The surface that this minibinder covered on a GNAT family acetyltransferase from Legionella was mostly helical, bordered by a strand and a loop. It offered a neighbouring leucine and tyrosine amid acidic and other polar side chains.

Target sequence: MTIYNAKEIESTRLLLTKPTNKDVPILENLWRNEAVRKFLGGTLTDEIIHQRIADLQNHWELYNFGLLVVFEKFSQQIMGLCGLHHSDDGIEISYMFFPDFWEKGFASEAVKACVAYGFNVLKIERIIAITQLENTKSCRLLNKIGMRHISNFMRFNAIQSVYELKR

Starting binder, 85 residues: GFDEVIAKLPEEVQKKYKILQNMEARQKTFGGVSLGSLRSHQRNFLKSLVSSLSEDDSEEAAEQKVVVERELAKLEKEMEEAKKQ

Folding the sequences together gives this model.
Amino acid sequence: MTIYNAKEIESTRLLLTKPTNKDVPILENLWRNEAVRKFLGGTLTDEIIHQRIADLQNHWELYNFGLLVVFEKFSQQIMGLCGLHHSDDGIEISYMFFPDFWEKGFASEAVKACVAYGFNVLKIERIIAITQLENTKSCRLLNKIGMRHISNFMRFNAIQSVYELKR
Amino acid sequence: GFDEVIAKLPEEVQKKYKILQNMEARQKTFGGVSLGSLRSHQRNFLKSLVSSLSEDDSEEAAEQKVVVERELAKLEKEMEEAKKQ
Repeated sequence: MTIYNAKEIESTRLLLTKPTNKDVPILENLWRNEAVRKFLGGTLTDEIIHQRIADLQNHWELYNFGLLVVFEKFSQQIMGLCGLHHSDDGIEISYMFFPDFWEKGFASEAVKACVAYGFNVLKIERIIAITQLENTKSCRLLNKIGMRHISNFMRFNAIQSVYELKR
Repeated sequence: GFDEVIAKLPEEVQKKYKILQNMEARQKTFGGVSLGSLRSHQRNFLKSLVSSLSEDDSEEAAEQKVVVERELAKLEKEMEEAKKQ
């Protein structure tokens, strides 16, 4: 069951909430983890990570929605980030999870919850996702939630696949 | 001009404008959000202002709207020119 309120999405196993300052030190480790960043351009320096945190906080200030911290309800552990944000081509869904939480359906559950929130609460009509073609697990996830592959482009010597879902 | 219009608007608007100015400065120096993303944020901000000012019947709002619409047109021209490379 998915429950919505102003700054929180609840799913069967997950609680997705607006990032707070307490969350930041753990979230920063997503950008330092080589496995997480394999298909995202590699790990980042602390200077750039601080800028990425500022950017996601700024998005919340500008729009009152953005990337959410994903908590496992049972353990209350931070599992990663998932959420909707403005991008060059519209509203994009993005997600990064710590490896301990891979292959357990958590990312799929989070993405479905965020998409439903975007369509039903934010009244967004179209959501895109961009992932490297070689990230076959991410591509399969996007296909399974019903997103349609619509194009490819090159970025930093890697083919990027663009997926789309309309309300 | 435009900065003077922003200074007379509610504090929430001024705060958002400051955020966008900071993002622009960082984009030029450190490569923060992409230029396209920055311009999309700026456009969203300006469109929201036009909408809010359109709902206000005062002469001051009408004057402010003209200034904001000019900035929006300038930005959209820059975005269109960027697509032509």

None of these binders was made or assayed; all structures and binding effects are predictions.

On the binder's second helix, K16, I19 and L20 gathered around target L62, K15 formed a salt bridge with target E61, and R26 lay against target Q51. On the third helix, H41 and N44 engaged target Y63, while S37 and the loop residue S34 hydrogen-bonded to target D88. Each mutant of the binder was compared with the reference, the best design up to that point, initially the starting sequence.

## H41Q

Computed binding fell sharply with H41Q. The histidine had both rested against target Y63 and hydrogen-bonded to it, whereas the mutant could not be placed reliably on the target. Glutamine also forms hydrogen bonds, so the missing property may have been the flat, rigid ring.

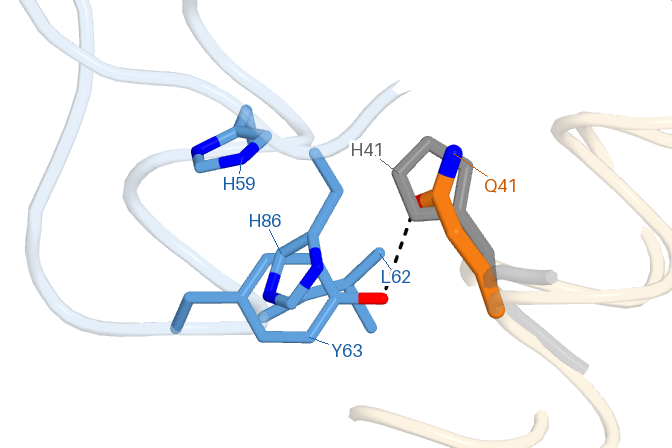
H41Q beside target H59, L62, Y63 and H86, with the old side chain gray, the new one orange and target residues blue. These views use one predicted model apiece and draw its polar contacts as dashes; the text follows the consensus of the predictions, so the two can differ.

## N44D

The N44D mutant scored below the reference. Asparagine had supplied a hydrogen bond and close contact to target Y63, and with aspartate the binding mode became uncertain. Aspartate keeps the shape but gives up the amide donor and adds a negative charge, either of which could have hurt on this acidic surface.

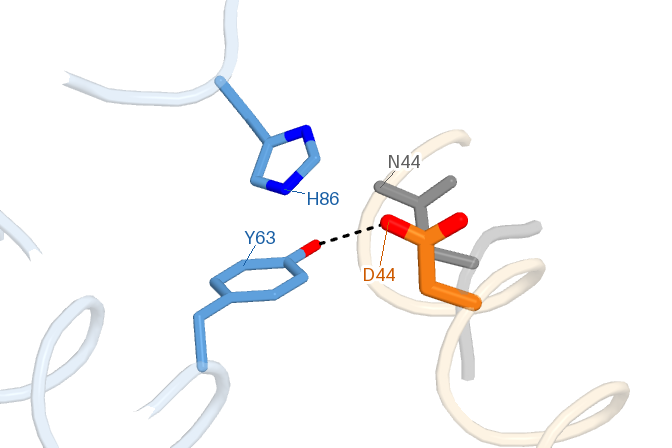
N44D with target Y63 and H86.

## K15I+K16R+I19W+F30Y

The calculation strongly disfavored K15I+K16R+I19W+F30Y, and no dependable complex emerged. K15I removed the charge that had paired with target E61, while I19W put a bulky indole where isoleucine had fitted against target N58, E61 and L62. Both were plausible causes, but the four mutations could not be judged separately.

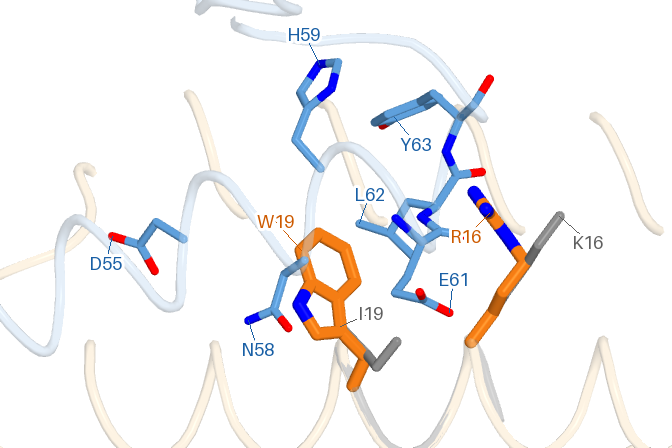
I19W and K16R, overlaid on the reference pose, with target D55, N58, H59, E61, L62 and Y63.

## K16R+M23T+S37N+H41S

For K16R+M23T+S37N+H41S, the predicted effect was strongly negative. The mutant's position was unresolved. Serine was probably too small to replace histidine against target Y63, although the changes beside target L62, N58 and D88 may also have contributed.

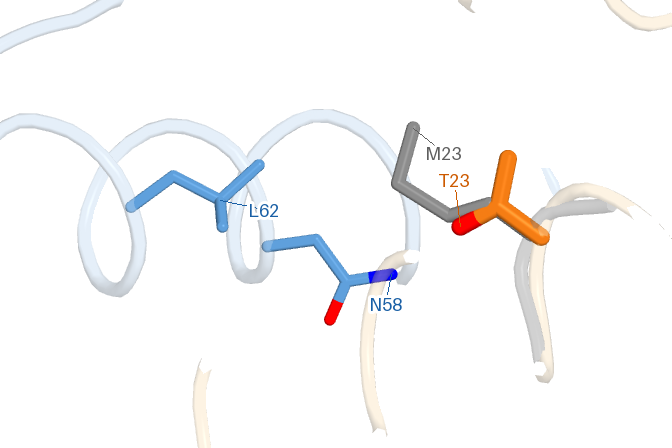
M23T, overlaid on the reference pose, near target N58 and L62.

## K16M+I19Q+G31S+G36A

Together, K16M+I19Q+G31S+G36A were predicted to diminish binding greatly. Two side chains touching target L62 changed, as did glycines at the fringes of target Q51 and D88, and no convincing arrangement remained. A polar amide at binder position 19 or reduced backbone freedom might have been responsible.

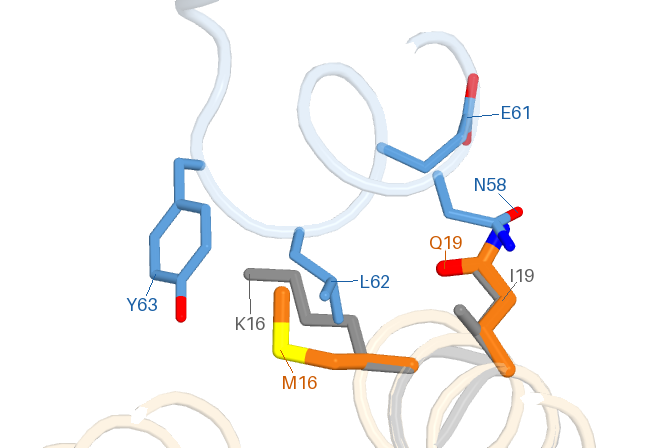
I19Q and K16M, superimposed on the reference pose, with target N58, E61, L62 and Y63.

## S48Q

S48Q left computed binding essentially unchanged and was not retained. The serine, on the third helix, had no persistent contact with the target, and the longer glutamine only grazed target Y63, apparently too lightly to matter.

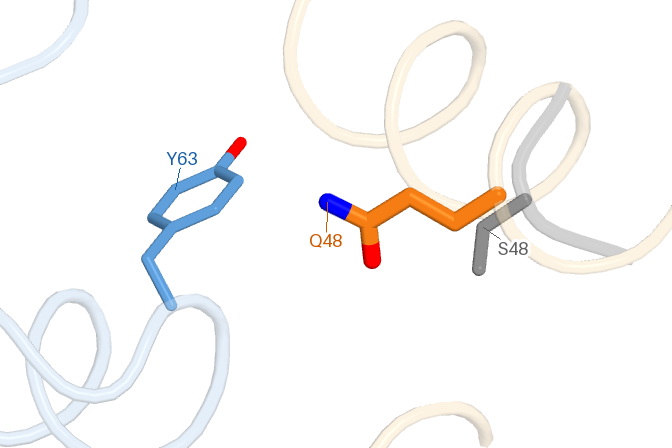
S48Q near target Y63.

## H41M

With H41M, the binder scored far below the reference. The histidine's contacts with target Y63 gave way to an ill-defined complex. Methionine offers a flexible nonpolar surface but little hydrogen bonding, suggesting that hydrophobicity alone was insufficient here.

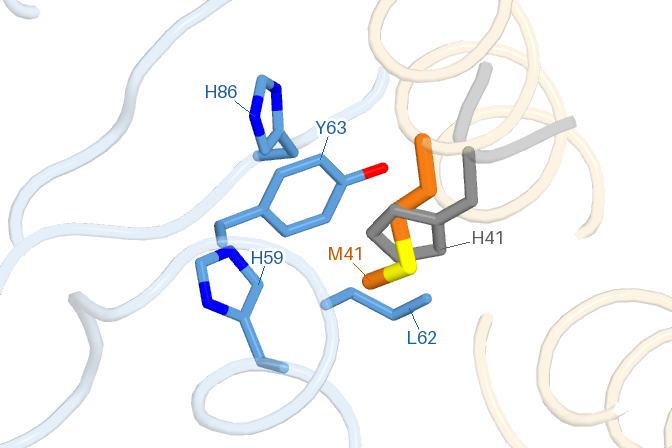
H41M among target H59, L62, Y63 and H86.

## I19K

I19K sent computed binding steeply down. Isoleucine had nestled against target N58, E61 and L62, whereas the lysine mutant had no well-defined placement. Any attraction to target E61 apparently could not make up for the loss of a compact hydrophobic group.

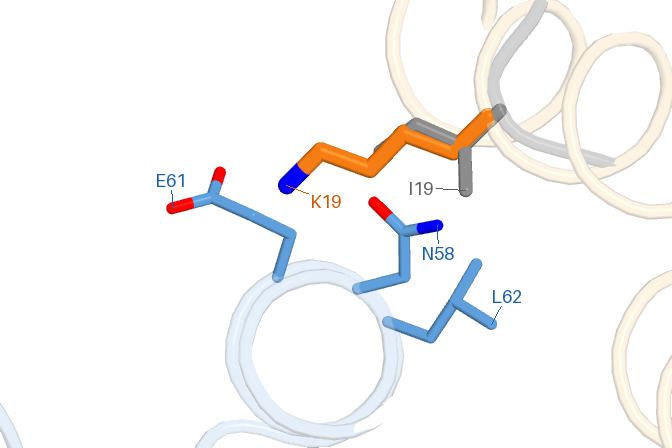
I19K, overlaid on the reference pose, beside target N58, E61 and L62.

## H41V

H41V was heavily disfavored by the calculation, which left the binder's orientation in doubt. Valine's short, branched side chain cannot reproduce the hydrogen bond to target Y63. Alongside glutamine and methionine, it suggested that this site rewarded ring shape and polarity together.

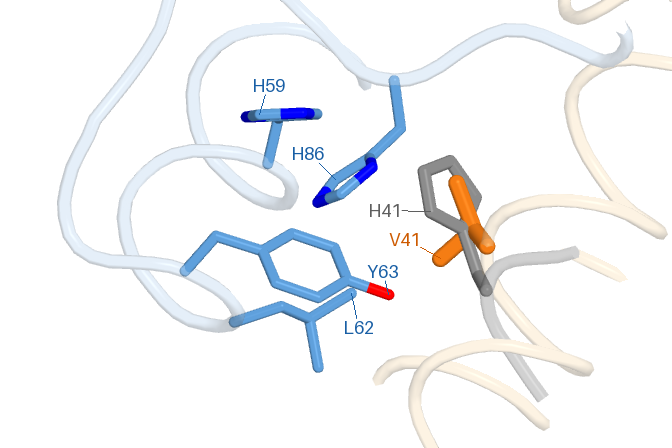
H41V with target H59, L62, Y63 and H86.

## I19F+F30Y+S37T+H41N

The combination I19F+F30Y+S37T+H41N had a large negative predicted effect. It altered the binder's partners for target L62, Y63 and D88 at once, and its new contacts could not be assigned. Losing the histidine was a likely contributor, given the single mutants. The starting design remained the reference.

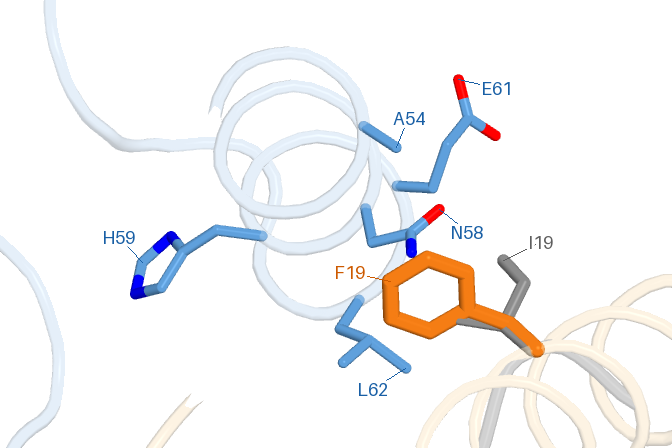
I19F, superimposed on the reference pose, with target A54, N58, H59, E61 and L62.

## F30E

Computed binding went up with F30E, which became the reference. The phenylalanine, in the loop between the second and third helices, had found no lasting partner, but glutamate lay against target I48. Its methylene groups may have provided contact while its carboxylate tolerated water better than an unpartnered aromatic ring.

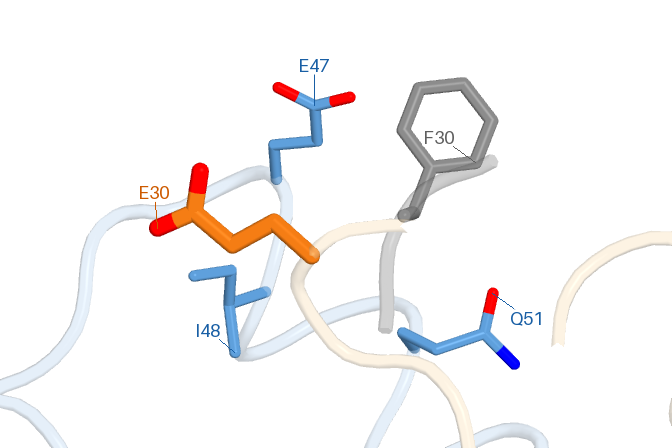
F30E near target E47, I48 and Q51.

## S40T

Added to F30E, S40T was predicted to boost binding and was carried forward. On the third helix, serine had brushed only target S87; threonine lightly touched target Y63, S87 and D88. The extra methyl group may have filled a small gap, though such faint contacts did not fully explain the gain.

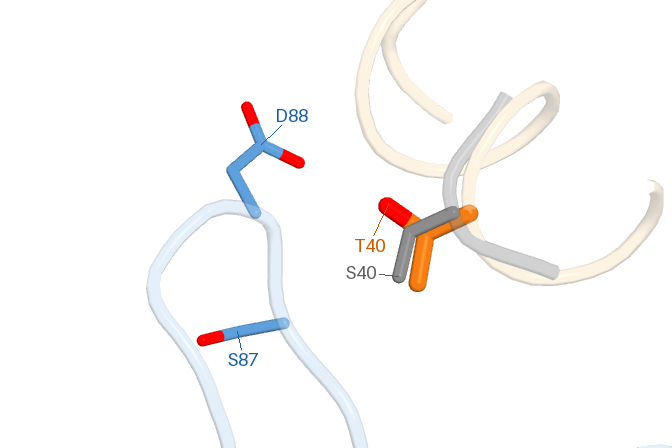
S40T beside target S87 and D88.

## F2L+M23E+V33I+S37T

The calculation favored F2L+M23E+V33I+S37T, and all four mutations joined the reference. Binder M23 had only skimmed target N58 and L62, whereas E23 hydrogen-bonded to that asparagine, despite lying near the like charge of target D55. In the binder's loop, I33 turned valine's marginal contact with target D55 into a close fit, and elsewhere binder H41 gained contact with target L62.

There were losses too. Binder T37 lacked serine's backbone hydrogen bond to target D88, and binder K15 sat less snugly against target E61, though the two were still linked by a salt bridge. Binder position 2 made no sustained contact in either form. The gains presumably outweighed the losses, but no single mutation could be credited.

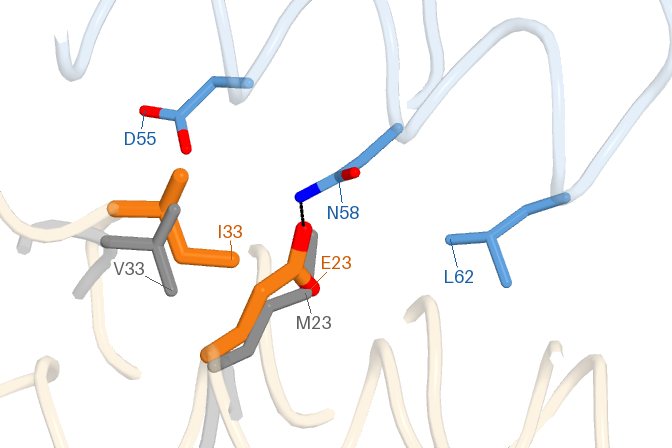
M23E and V33I with target D55, N58 and L62.

## K16I

K16I scored below this new reference and was dropped. Isoleucine, like lysine, leaned on target L62, and binder S34 and T37 gained hydrogen bonds to target D88. However, binder I19 lost its close contact with target L62, suggesting that the branched newcomer disturbed a neighbour's fit at a cost those bonds did not repay.

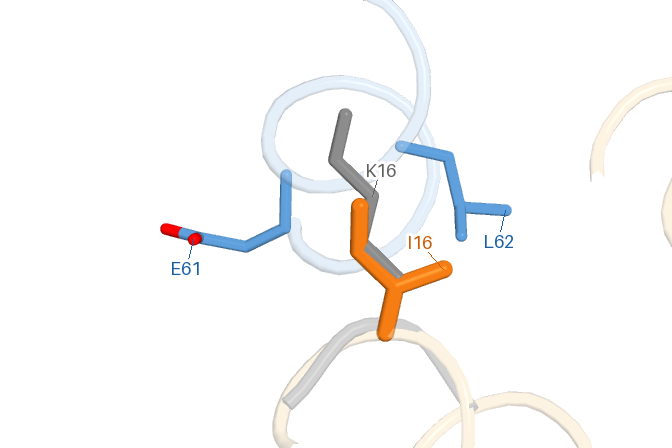
K16I beside target E61 and L62.

## I19F

On its own, I19F was predicted to diminish binding severely. The isoleucine's fit against target N58, E61 and L62 was replaced by no trustworthy binding geometry. Because phenylalanine is also hydrophobic, size and shape probably mattered here as well.

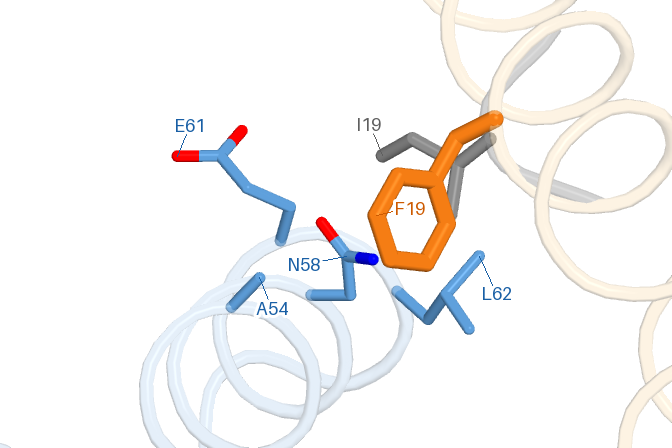
I19F, overlaid on the reference pose, among target A54, N58, E61 and L62.

## L20A+E23D+R26N+N44Q

Computed binding dropped markedly with L20A+E23D+R26N+N44Q. In the binder, A20 scarcely reached target L62, D23 lost the hydrogen bond to target N58, and N26 traded a faint contact with target Q51 for one with target D55. Binder Q44 still lay against target Y63 and H86, but without the hydrogen bonds that asparagine had made to both.

The binder also shifted. Its residues 33 to 35 found new contacts with target S94, H85 and D55, while its E30 and I33 parted from target I48 and D55, respectively. The altered side-chain lengths may jointly have undermined the earlier fit.

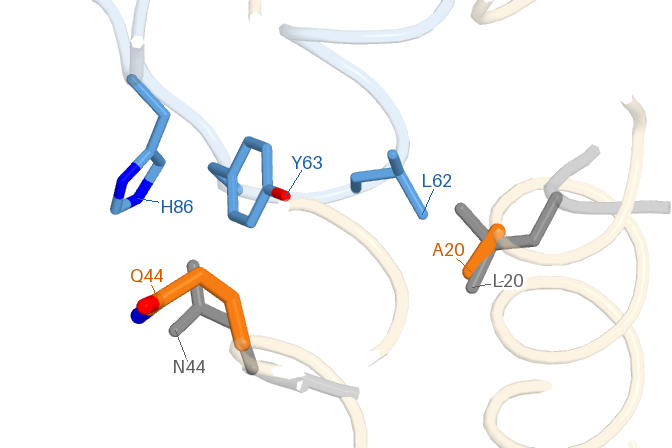
N44Q and L20A with target L62, Y63 and H86.

## What the predictions favored

The best design was F2L+M23E+F30E+V33I+S37T+S40T, whose computed binding stood far above that of the start, with a confidently modelled interface.

Final binder: GLDEVIAKLPEEVQKKYKILQNEEARQKTEGGISLGTLRTHQRNFLKSLVSSLSEDDSEEAAEQKVVVERELAKLEKEMEEAKKQ

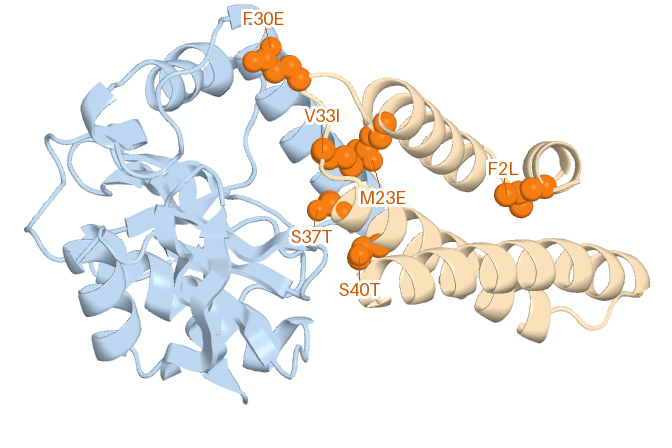
The whole final complex, with the target pale blue, the binder pale orange and side chains that differ from the start as orange spheres.

The predictions favored a binder built around target L62 and Y63. The leucine was best met by a compact, branched hydrophobe at binder position 19, flanked by K16 and L20, with a positive charge at position 15 facing target E61. The tyrosine was best met by side chains that combined close contact with hydrogen bonding: the ring of binder H41 and the short, neutral amide of binder N44, which also bonded to target H86.

Around this centre, the calculation favored glutamate at binder position 30 against target I48 and threonine at position 40. As part of a group, it also favored a hydrogen-bonding glutamate at position 23 facing target N58 and isoleucine at position 33 against target D55. The binder changes to avoid were charge or aromatic bulk at position 19, isoleucine at 16, aspartate at 44, and every replacement tried for H41.